Mutating an antibody Fv against a Rhizobium PAS domain-containing protein

The target was a PAS domain-containing protein from Rhizobium: MTDPAFDTLKRLRFPLLLVSNEGLIVFASDAAQRVLLGIEIVSMPISCFVFDWERIRPVRKEPAIVDAEIFGRDGEYLAVKAVVFQLRSGGRWLSGLAIGNVDEPVQALR

The starting antibody Fv paired these heavy-chain and light-chain variable domains: VH: EVQLVQSGAEVKKPGSSVKVSCKASGGTFRFISDSWVRQAPGQGLEWMGVIYYRGGVTNYAQKFQGRVTITADESTSTAYMELSSLRSEDTAVYYCARELVGDSGSSYLYWGQGTLVTVSS VL: NFMLTQPHSVSESPGKTVTISCTRSSGSIGSNYVQWYQQRPGSAPTTVIYEYSKRPSGVPDRFSGSIDSSSNSASLTISGLKTEDEADYYCQSSDSSKAAWVFGGGTKLTVL

This is the structural model for those sequences.
């Protein structure tokens, strides 16, 4: 049984992931699945999709904008802006990752 | 029509190691993961671990942690499972189960034919 | 940290319908997709249902899958039973907290 709020988040048109402390994807919006693999990605390690997760994962309560490096659907390397945040759900802390669109090249961001 | 072909049956002594291979052929596919599952005679299926092709990330069942190593060579479409410190209770058929995505975008597990490993003194 | 429980065996006559249950011991059945595998004697398993209810190409539509949150279970239903359906059937799900698979104990289906 899924939380009704997560049903709503699943249908959002932007890529959203929730990640456990162990680094496993526990929620993925439909948009995230389309961008990253095109299939179900829940239960997969976040490190399959995001380089150096430990560097960018949220360490504070306040949301933060970070530069993230991800693998896209066809294995393409993408440099993106992302928002990282913490969320409490089901008695545990989760790390959130909201992935922005890639319109700028990596060198422009560095 | 993907086919997963595993290496042949092996007879091993207790304390030794075995390495089973699993090669994919028969199409153009994107590999997601390769899991290893074993089945002792007359018993059910037991998951051992997985490797994900993206980043080479592995996860092993607690029971096998420290004894199992799963690797993959994407250039040859081959995955490997090595089990060390073999005991008689490791006698089983070992299966690879590979998740892949075809051109249609569907993915689910395909299974190898199985490899019998017999551990006897 | 959960188990999947299946009946040890079920039997039914050709042409009839059988349902095989797969009950999750803790946490919600809806938290992780359930797959079903068919294993004929002497053969490797094959996937008959994935993601609760989807069929791979080539699996007849008389195979169907469902879940029931009230009993915390998944079910495999085989209608129009044929003698070739005689096999062992396993459910499987994932434990996201351990990145591990969990198999049910298996159900022997006999078609008499």
């Amino acid at each position: 049984m899924t939380d009704p709020a997560f049903d709503t988040l699943k249908r959002l048109r932007f890529p959203l992931l929730l990640v456990s402390n162990e680094g496993l994807i526990v929620f993925a919006s439909d948009a995230a699945q389309r961008v990253l693999l095109g299939i179900e990605i829940v239960s997969m390690p976040i490190s399959c999709f995001v380089f150096d997760w430990e560097r960018i994962r949220p360490v504070r309560k306040e949301p933060a904008i970070v530069d993230a490096e991800i693998f896209g659907r066809d294995g393409e390397y993408l440099a993106v802006k992302a928002v990282v945040f913490q969320l409490r759900s089901g008695g545990r802390w989760l790390s959130g990752l909201a992935i922005g669109n890639v319109d700028e090249p990596v060198q422009a961001l560095r | 029509e993907v086919q997963l072909v595993q290496s042949g049956a092996e007879v091993k002594k207790p304390g030794s190691s075995v390495k089973v291979s699993c090669k994919a052929s028969g199409g153009t596919f994107r590999f997601i993961s390769d899991s290893w599952v074993r089945q002792a005679p007359g018993q059910g299926l037991e998951w051992m671990g997985v490797i994900y092709y993206r980043g080479g990330v592995t996860n092993y069942a607690q029971k096998f942690q420290g004894r199992v190593t799963i690797t993959a060579d994407e250039s040859t479409s081959t995955a490997y499972m090595e089990l060390s410190s073999l005991r008689s209770e490791d006698t089983a058929v070992y299966y690879c189960a590979r998740e892949l995505v075809g051109d249609s975008g569907s993915s689910y597990l395909y299974w190898g034919q199985g490899t019998l490993v017999t551990v006897s003194s | 940290n959960f188990m999947l429980t299946q009946p040890h065996s079920v039997s039914e006559s050709p042409g009839k319908t059988v349902t095989i249950s797969c009950t999750r011991s803790s946490g919600s059945i809806g938290s992780n997709y359930v797959q079903w595998y068919q294993q004929r004697p002497g053969s490797a398993p094959t996937t008959v249902i994935y993601e609760y209810s989807k069929r791979p190409s080539g699996v007849p539509d008389r195979f169907s899958g469902s879940i029931d949150s009230s009993s915390n279970s998944a079910s495999l239903t085989i209608s129009g039973l044929k003698t070739e359906d005689e096999a062992d059937y396993y459910c499987q799900s994932s434990d996201s907290s351990k990145a591990a698979w969990v198999f049910g104990g298996g159900t022997k289906l006999t078609v008499l």

The site centred on target L36 to F49. Heavy-chain I32, V101 and S107 gathered around target I39, heavy-chain Y52 and V57 covered target P45 and C48, and the light chain met target L24, E40 and S43. Residues are numbered sequentially along each chain. All structures and binding effects described here were computed, not measured. Each candidate was compared with the baseline, the best design up to that point.

The first candidate carried heavy-chain Y52F, and of the two designs, the baseline was the better predicted binder. In CDR-H2, Y52 had rested against target M44, P45 and C48. Phenylalanine keeps the ring and lacks only the hydroxyl, yet the candidate could not be placed reliably on the target, which suggested that the hydroxyl mattered.

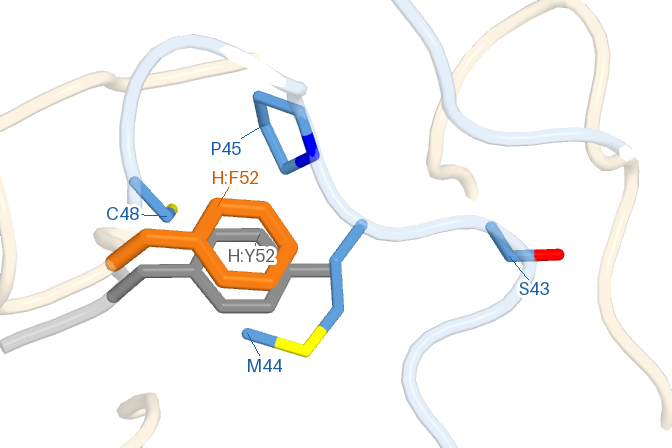
Heavy-chain Y52F, with the old side chain in gray, the new one in orange, and target S43, M44, P45 and C48 in blue. Throughout, dashed lines are the polar contacts of just the one model drawn; the text counts only contacts that most of the models share.

With heavy-chain R30H/V57M and light-chain S28V in place, the antibody was predicted to underperform the baseline. Heavy-chain R30 in CDR-H1 had hydrogen-bonded to the backbone of target L37 and R73, and heavy-chain V57 had touched target P45 and C48. Light-chain S28 had no steady partner. The shorter histidine may have failed to reach the backbone, but the binding mode was uncertain and no single mutation could be blamed.

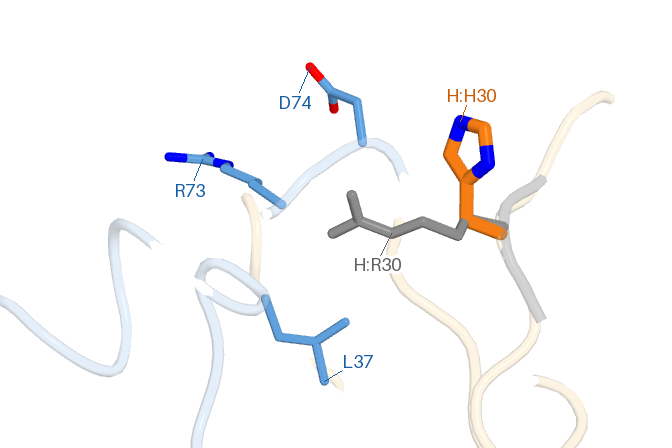
Heavy-chain R30H, laid onto the earlier design's pose, with target L37, R73 and D74.

The next candidate combined heavy-chain V57I with light-chain G30R/S97D, and predicted binding was enhanced. Heavy-chain I57 kept valine's contacts with target P45 and C48. In CDR-L1, light-chain R30 lay against target T2, where glycine had only grazed M1. In CDR-L3, serine had brushed target E22 and L24, whereas D97 formed a salt bridge with target R92, despite the like charge of E22 nearby.

Elsewhere, light-chain Y33 gained a hydrogen bond to target E40, light-chain E51 came against that same residue, and light-chain S96 lost its bond to target S43. This comparison could not divide the credit, and all three mutations entered the baseline.

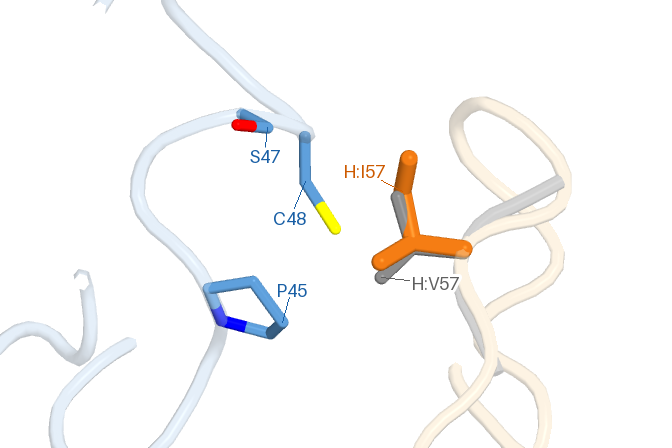
Heavy-chain V57I beside target P45, S47 and C48.

Due to heavy-chain R30Q and light-chain Y33N/S94Y, the modelled interaction was severely undermined. Heavy-chain R30 had bonded to the backbone of target L37, light-chain Y33 had both touched and hydrogen-bonded to target E40, and light-chain S94 had skimmed target S43. No dependable arrangement emerged, so lost reach at the first two positions and crowding at the third were all possible causes.

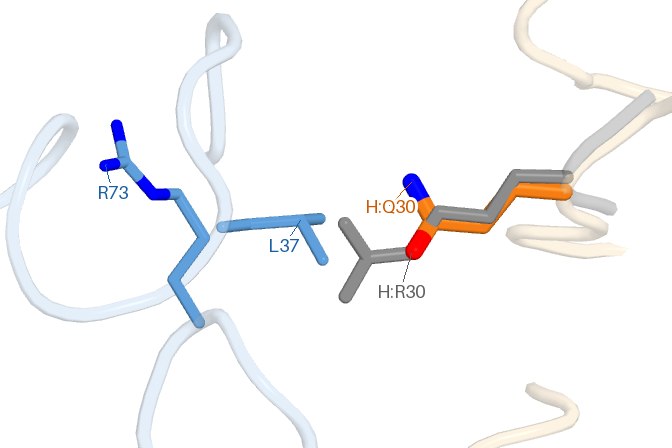
Heavy-chain R30Q, laid onto the earlier design's pose, with target L37 and R73.

Tried again on the current baseline, heavy-chain Y52F sharply lowered predicted affinity. Here the tyrosine had hydrogen-bonded to the backbone of target S43 as well as covering M44, P45 and C48. Phenylalanine again left the complex unresolved, consistent with the hydroxyl anchoring the ring on this patch.

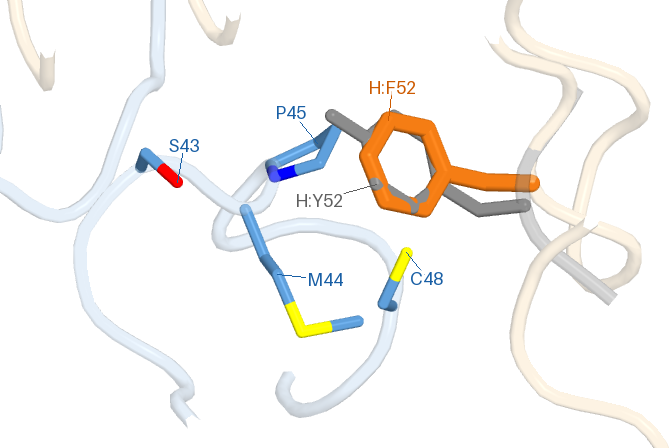
Heavy-chain Y52F among target S43, M44, P45 and C48.

Between the baseline and the heavy-chain E99R candidate, the better predicted binder was the candidate. This CDR-H3 glutamate had made no lasting target contact, while arginine reached the backbone of target E40 with a hydrogen bond. A long, positive donor plausibly suited this acidic neighbourhood better than a carboxylate did. Heavy-chain I57 and S107 also picked up contacts with target S47 and I39, respectively, although light-chain E51 now sat near the like charge of target E40. E99R was carried forward.

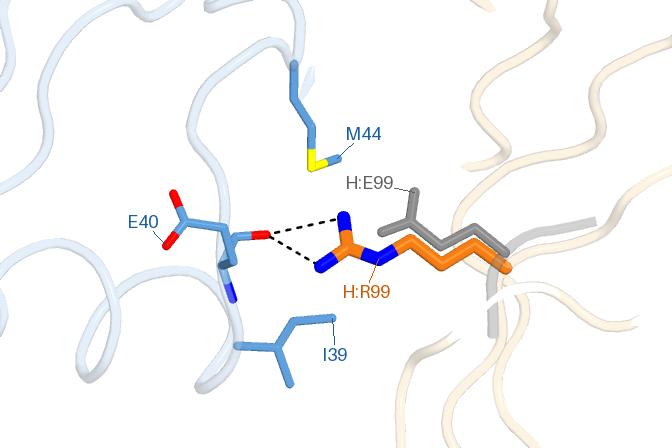
Heavy-chain E99R with target I39, E40 and M44.

With light-chain S96P in place, the antibody was expected to fall short of the baseline. The CDR-L3 serine had leaned on target L24, and proline met V26, V42 and S43 instead. Light-chain Y33 lost its hydrogen bond to target E40, and light-chain E51 lost contact there too. Proline restricts the backbone, so it may have shifted how the light chain sat.

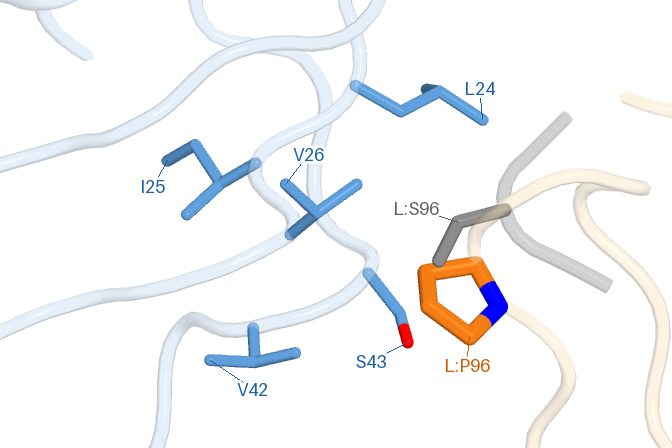
Light-chain S96P with target L24, V26, V42 and S43.

Light-chain D97A was examined next, and it diminished predicted binding. Alanine gave up the salt bridge to target R92 and only grazed E22. Light-chain S96 traded its contact with target L24 for a hydrogen bond to S43, and light-chain E51 left target E40. The missing charge pair was the simplest explanation.

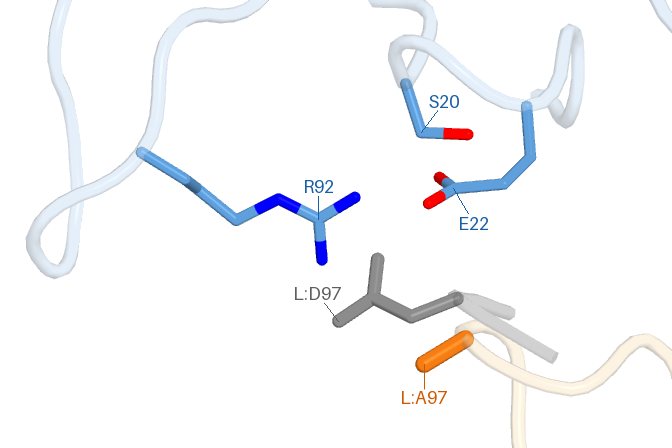
Light-chain D97A near target S20, E22 and R92.

Due to light-chain D97S, a return to the starting residue, the computed interaction was weakened. Serine found no steady partner in place of target R92, and light-chain S96 slipped off target L24. Since neither alanine nor a small polar residue could stand in for aspartate, the negative charge seemed to be what counted.

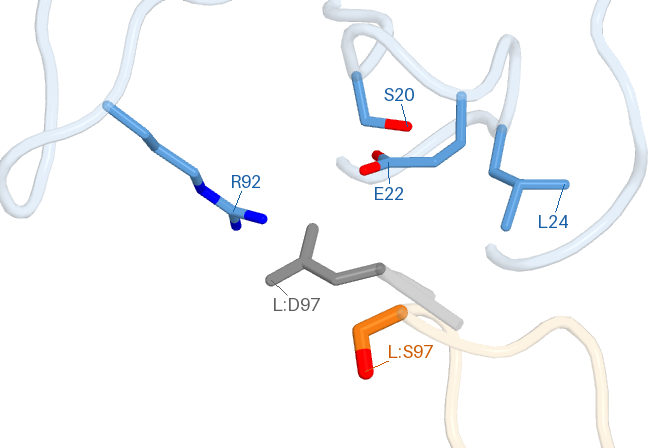
Light-chain D97S near target S20, E22, L24 and R92.

Relative to the baseline, heavy-chain R99S greatly lowered predicted affinity. Serine was probably too short to replace arginine's bond to the backbone of target E40, and the antibody had no trustworthy placement. That bond alone did not explain the size of the drop, since earlier designs with glutamate had docked without it.

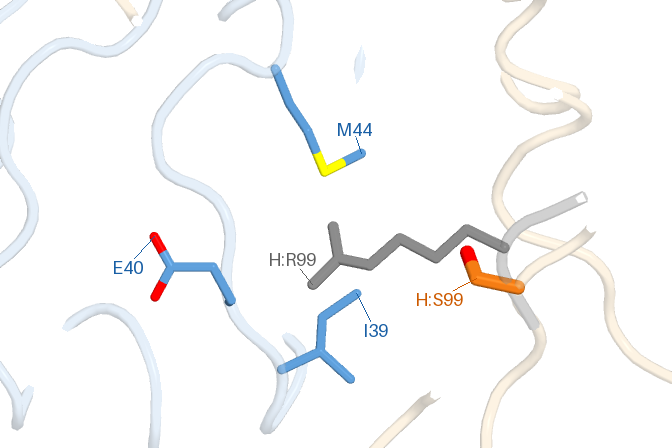
Heavy-chain R99S with target I39, E40 and M44.

Of the baseline and a candidate with heavy-chain R54G/S107T and light-chain S94T, the baseline was by far the better predicted binder. Heavy-chain R54 in CDR-H2 had hydrogen-bonded to the backbone of target L36, F71, G72 and R73 while lying across C48 and F49. Heavy-chain S107 had touched target I39, and light-chain S94 had scarcely reached target S43. Removing the arginine side chain was the likeliest cause, but the mutations came together and their new contacts could not be established.

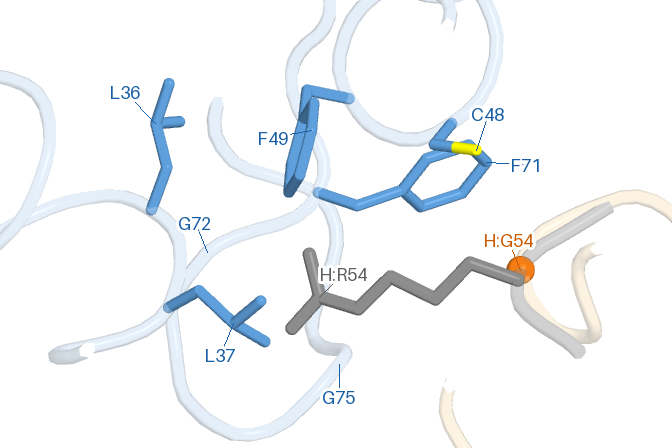
Heavy-chain R54G, laid onto the earlier design's pose, with target L36, C48, F49, F71 and G72.

With light-chain S94T alone in place, the antibody was predicted to outbind the baseline. Threonine settled against target S43, which serine had only skimmed, so its extra methyl group probably filled a small gap. The gain came even though heavy-chain S107 lost contact with target I39 and light-chain S96 with target L24. S94T joined the baseline, showing how a combination can hide a useful mutation.

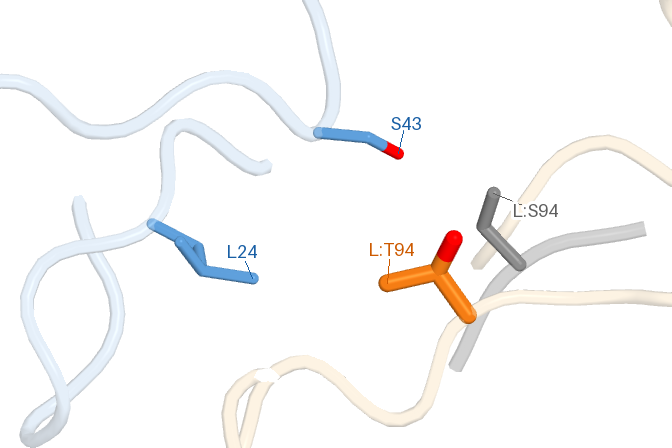
Light-chain S94T beside target L24 and S43.

When the light-chain reversion R30G was examined, predicted binding was essentially unaffected. Arginine had hydrogen-bonded to the backbone of target T2 and rested on T2 and P4. Glycine merely brushed M1 and T2, while light-chain S96 regained target L24. Contacts near the target's N-terminus therefore seemed to add little. The baseline kept R30.

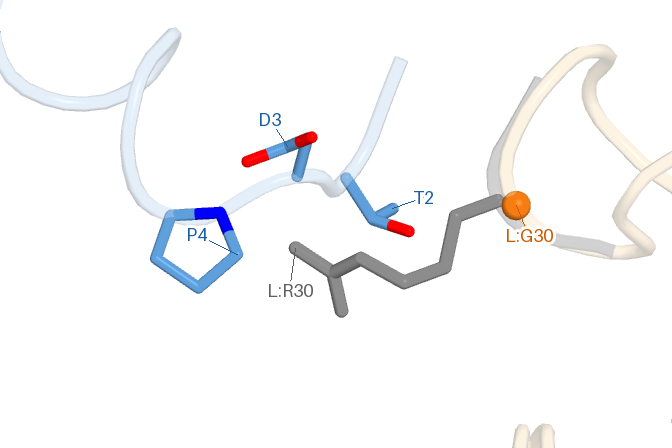
Light-chain R30G with target T2, D3 and P4.

Due to light-chain D97S, now tested alongside T94, the modelled interaction was again undermined. The salt bridge to target R92 gave way to a faint contact with E22, and light-chain S96 lost a backbone hydrogen bond to target S20. New contacts from heavy-chain R30 to the backbone of target R73, and from heavy-chain S107 to target I39, apparently did not compensate.

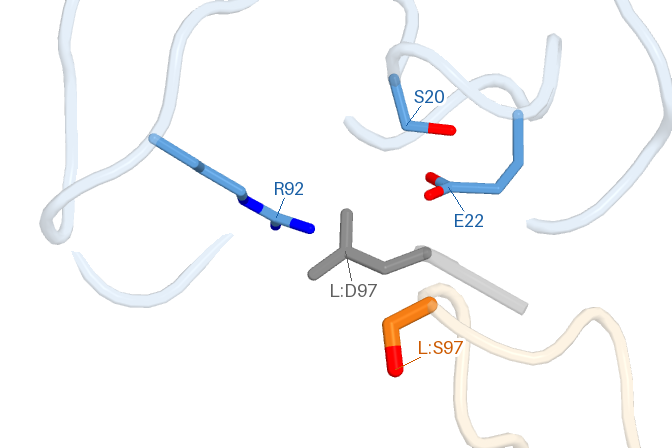
Light-chain D97S with target S20, E22 and R92.

Against the baseline, heavy-chain R54W steeply lowered predicted affinity. Tryptophan still lay against target C48 and F71 and touched L37 instead of F49, but it made none of arginine's hydrogen bonds to the backbone of L36, F71 and G72. Bulk seemed a poor substitute for a flexible side chain able to donate bonds in several directions.

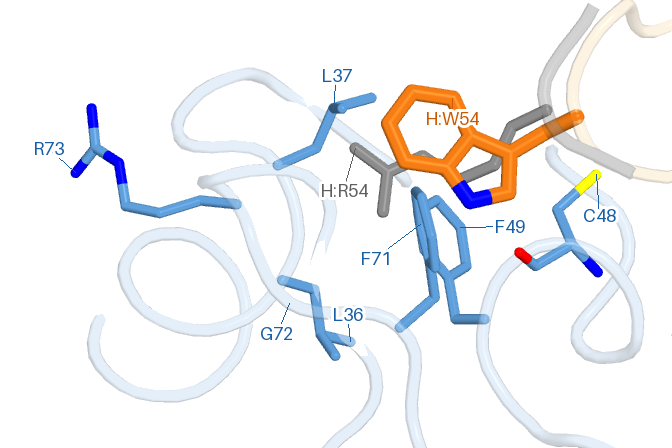
Heavy-chain R54W among target L36, L37, C48, F49, F71 and G72.

The best design overall carried heavy-chain V57I/E99R and light-chain G30R/S94T/S97D. Its interface was modelled with confidence, and it was predicted to bind far better than the starting antibody.

Its sequence was: VH: EVQLVQSGAEVKKPGSSVKVSCKASGGTFRFISDSWVRQAPGQGLEWMGVIYYRGGITNYAQKFQGRVTITADESTSTAYMELSSLRSEDTAVYYCARRLVGDSGSSYLYWGQGTLVTVSS VL: NFMLTQPHSVSESPGKTVTISCTRSSGSIRSNYVQWYQQRPGSAPTTVIYEYSKRPSGVPDRFSGSIDSSSNSASLTISGLKTEDEADYYCQSTDSDKAAWVFGGGTKLTVL

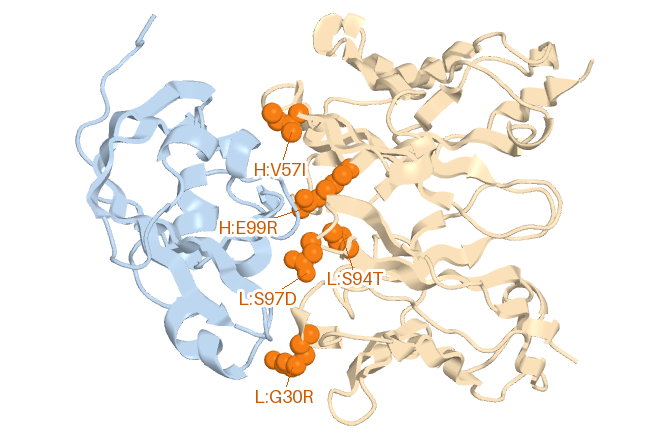
The whole final complex, with the target in pale blue, the antibody in pale orange, and side chains that differ from the start as orange spheres.

For this target, the predictions favored heavy-chain donors that reached the target's backbone: arginine at 54 for target L36, F71 and G72, arginine at 99 for target E40, and tyrosine at 52, hydroxyl included, over target M44, P45 and C48. Branched hydrophobic residues at heavy-chain 32, 57 and 101 covered target L37, I39, P45 and C48, although none was tested alone. In the light chain, they favored aspartate at 97 opposite target R92 and threonine at 94 against target S43, while position 30 accepted arginine or glycine.

The predictions argued against phenylalanine at heavy-chain 52, tryptophan at 54 and serine at 99, and against proline at light-chain 96 or a small neutral residue at 97. Heavy-chain R30 and light-chain Y33 were replaced only in combinations that fared worse, so keeping their hydrogen bonds to target L37 and E40 remained the cautious choice.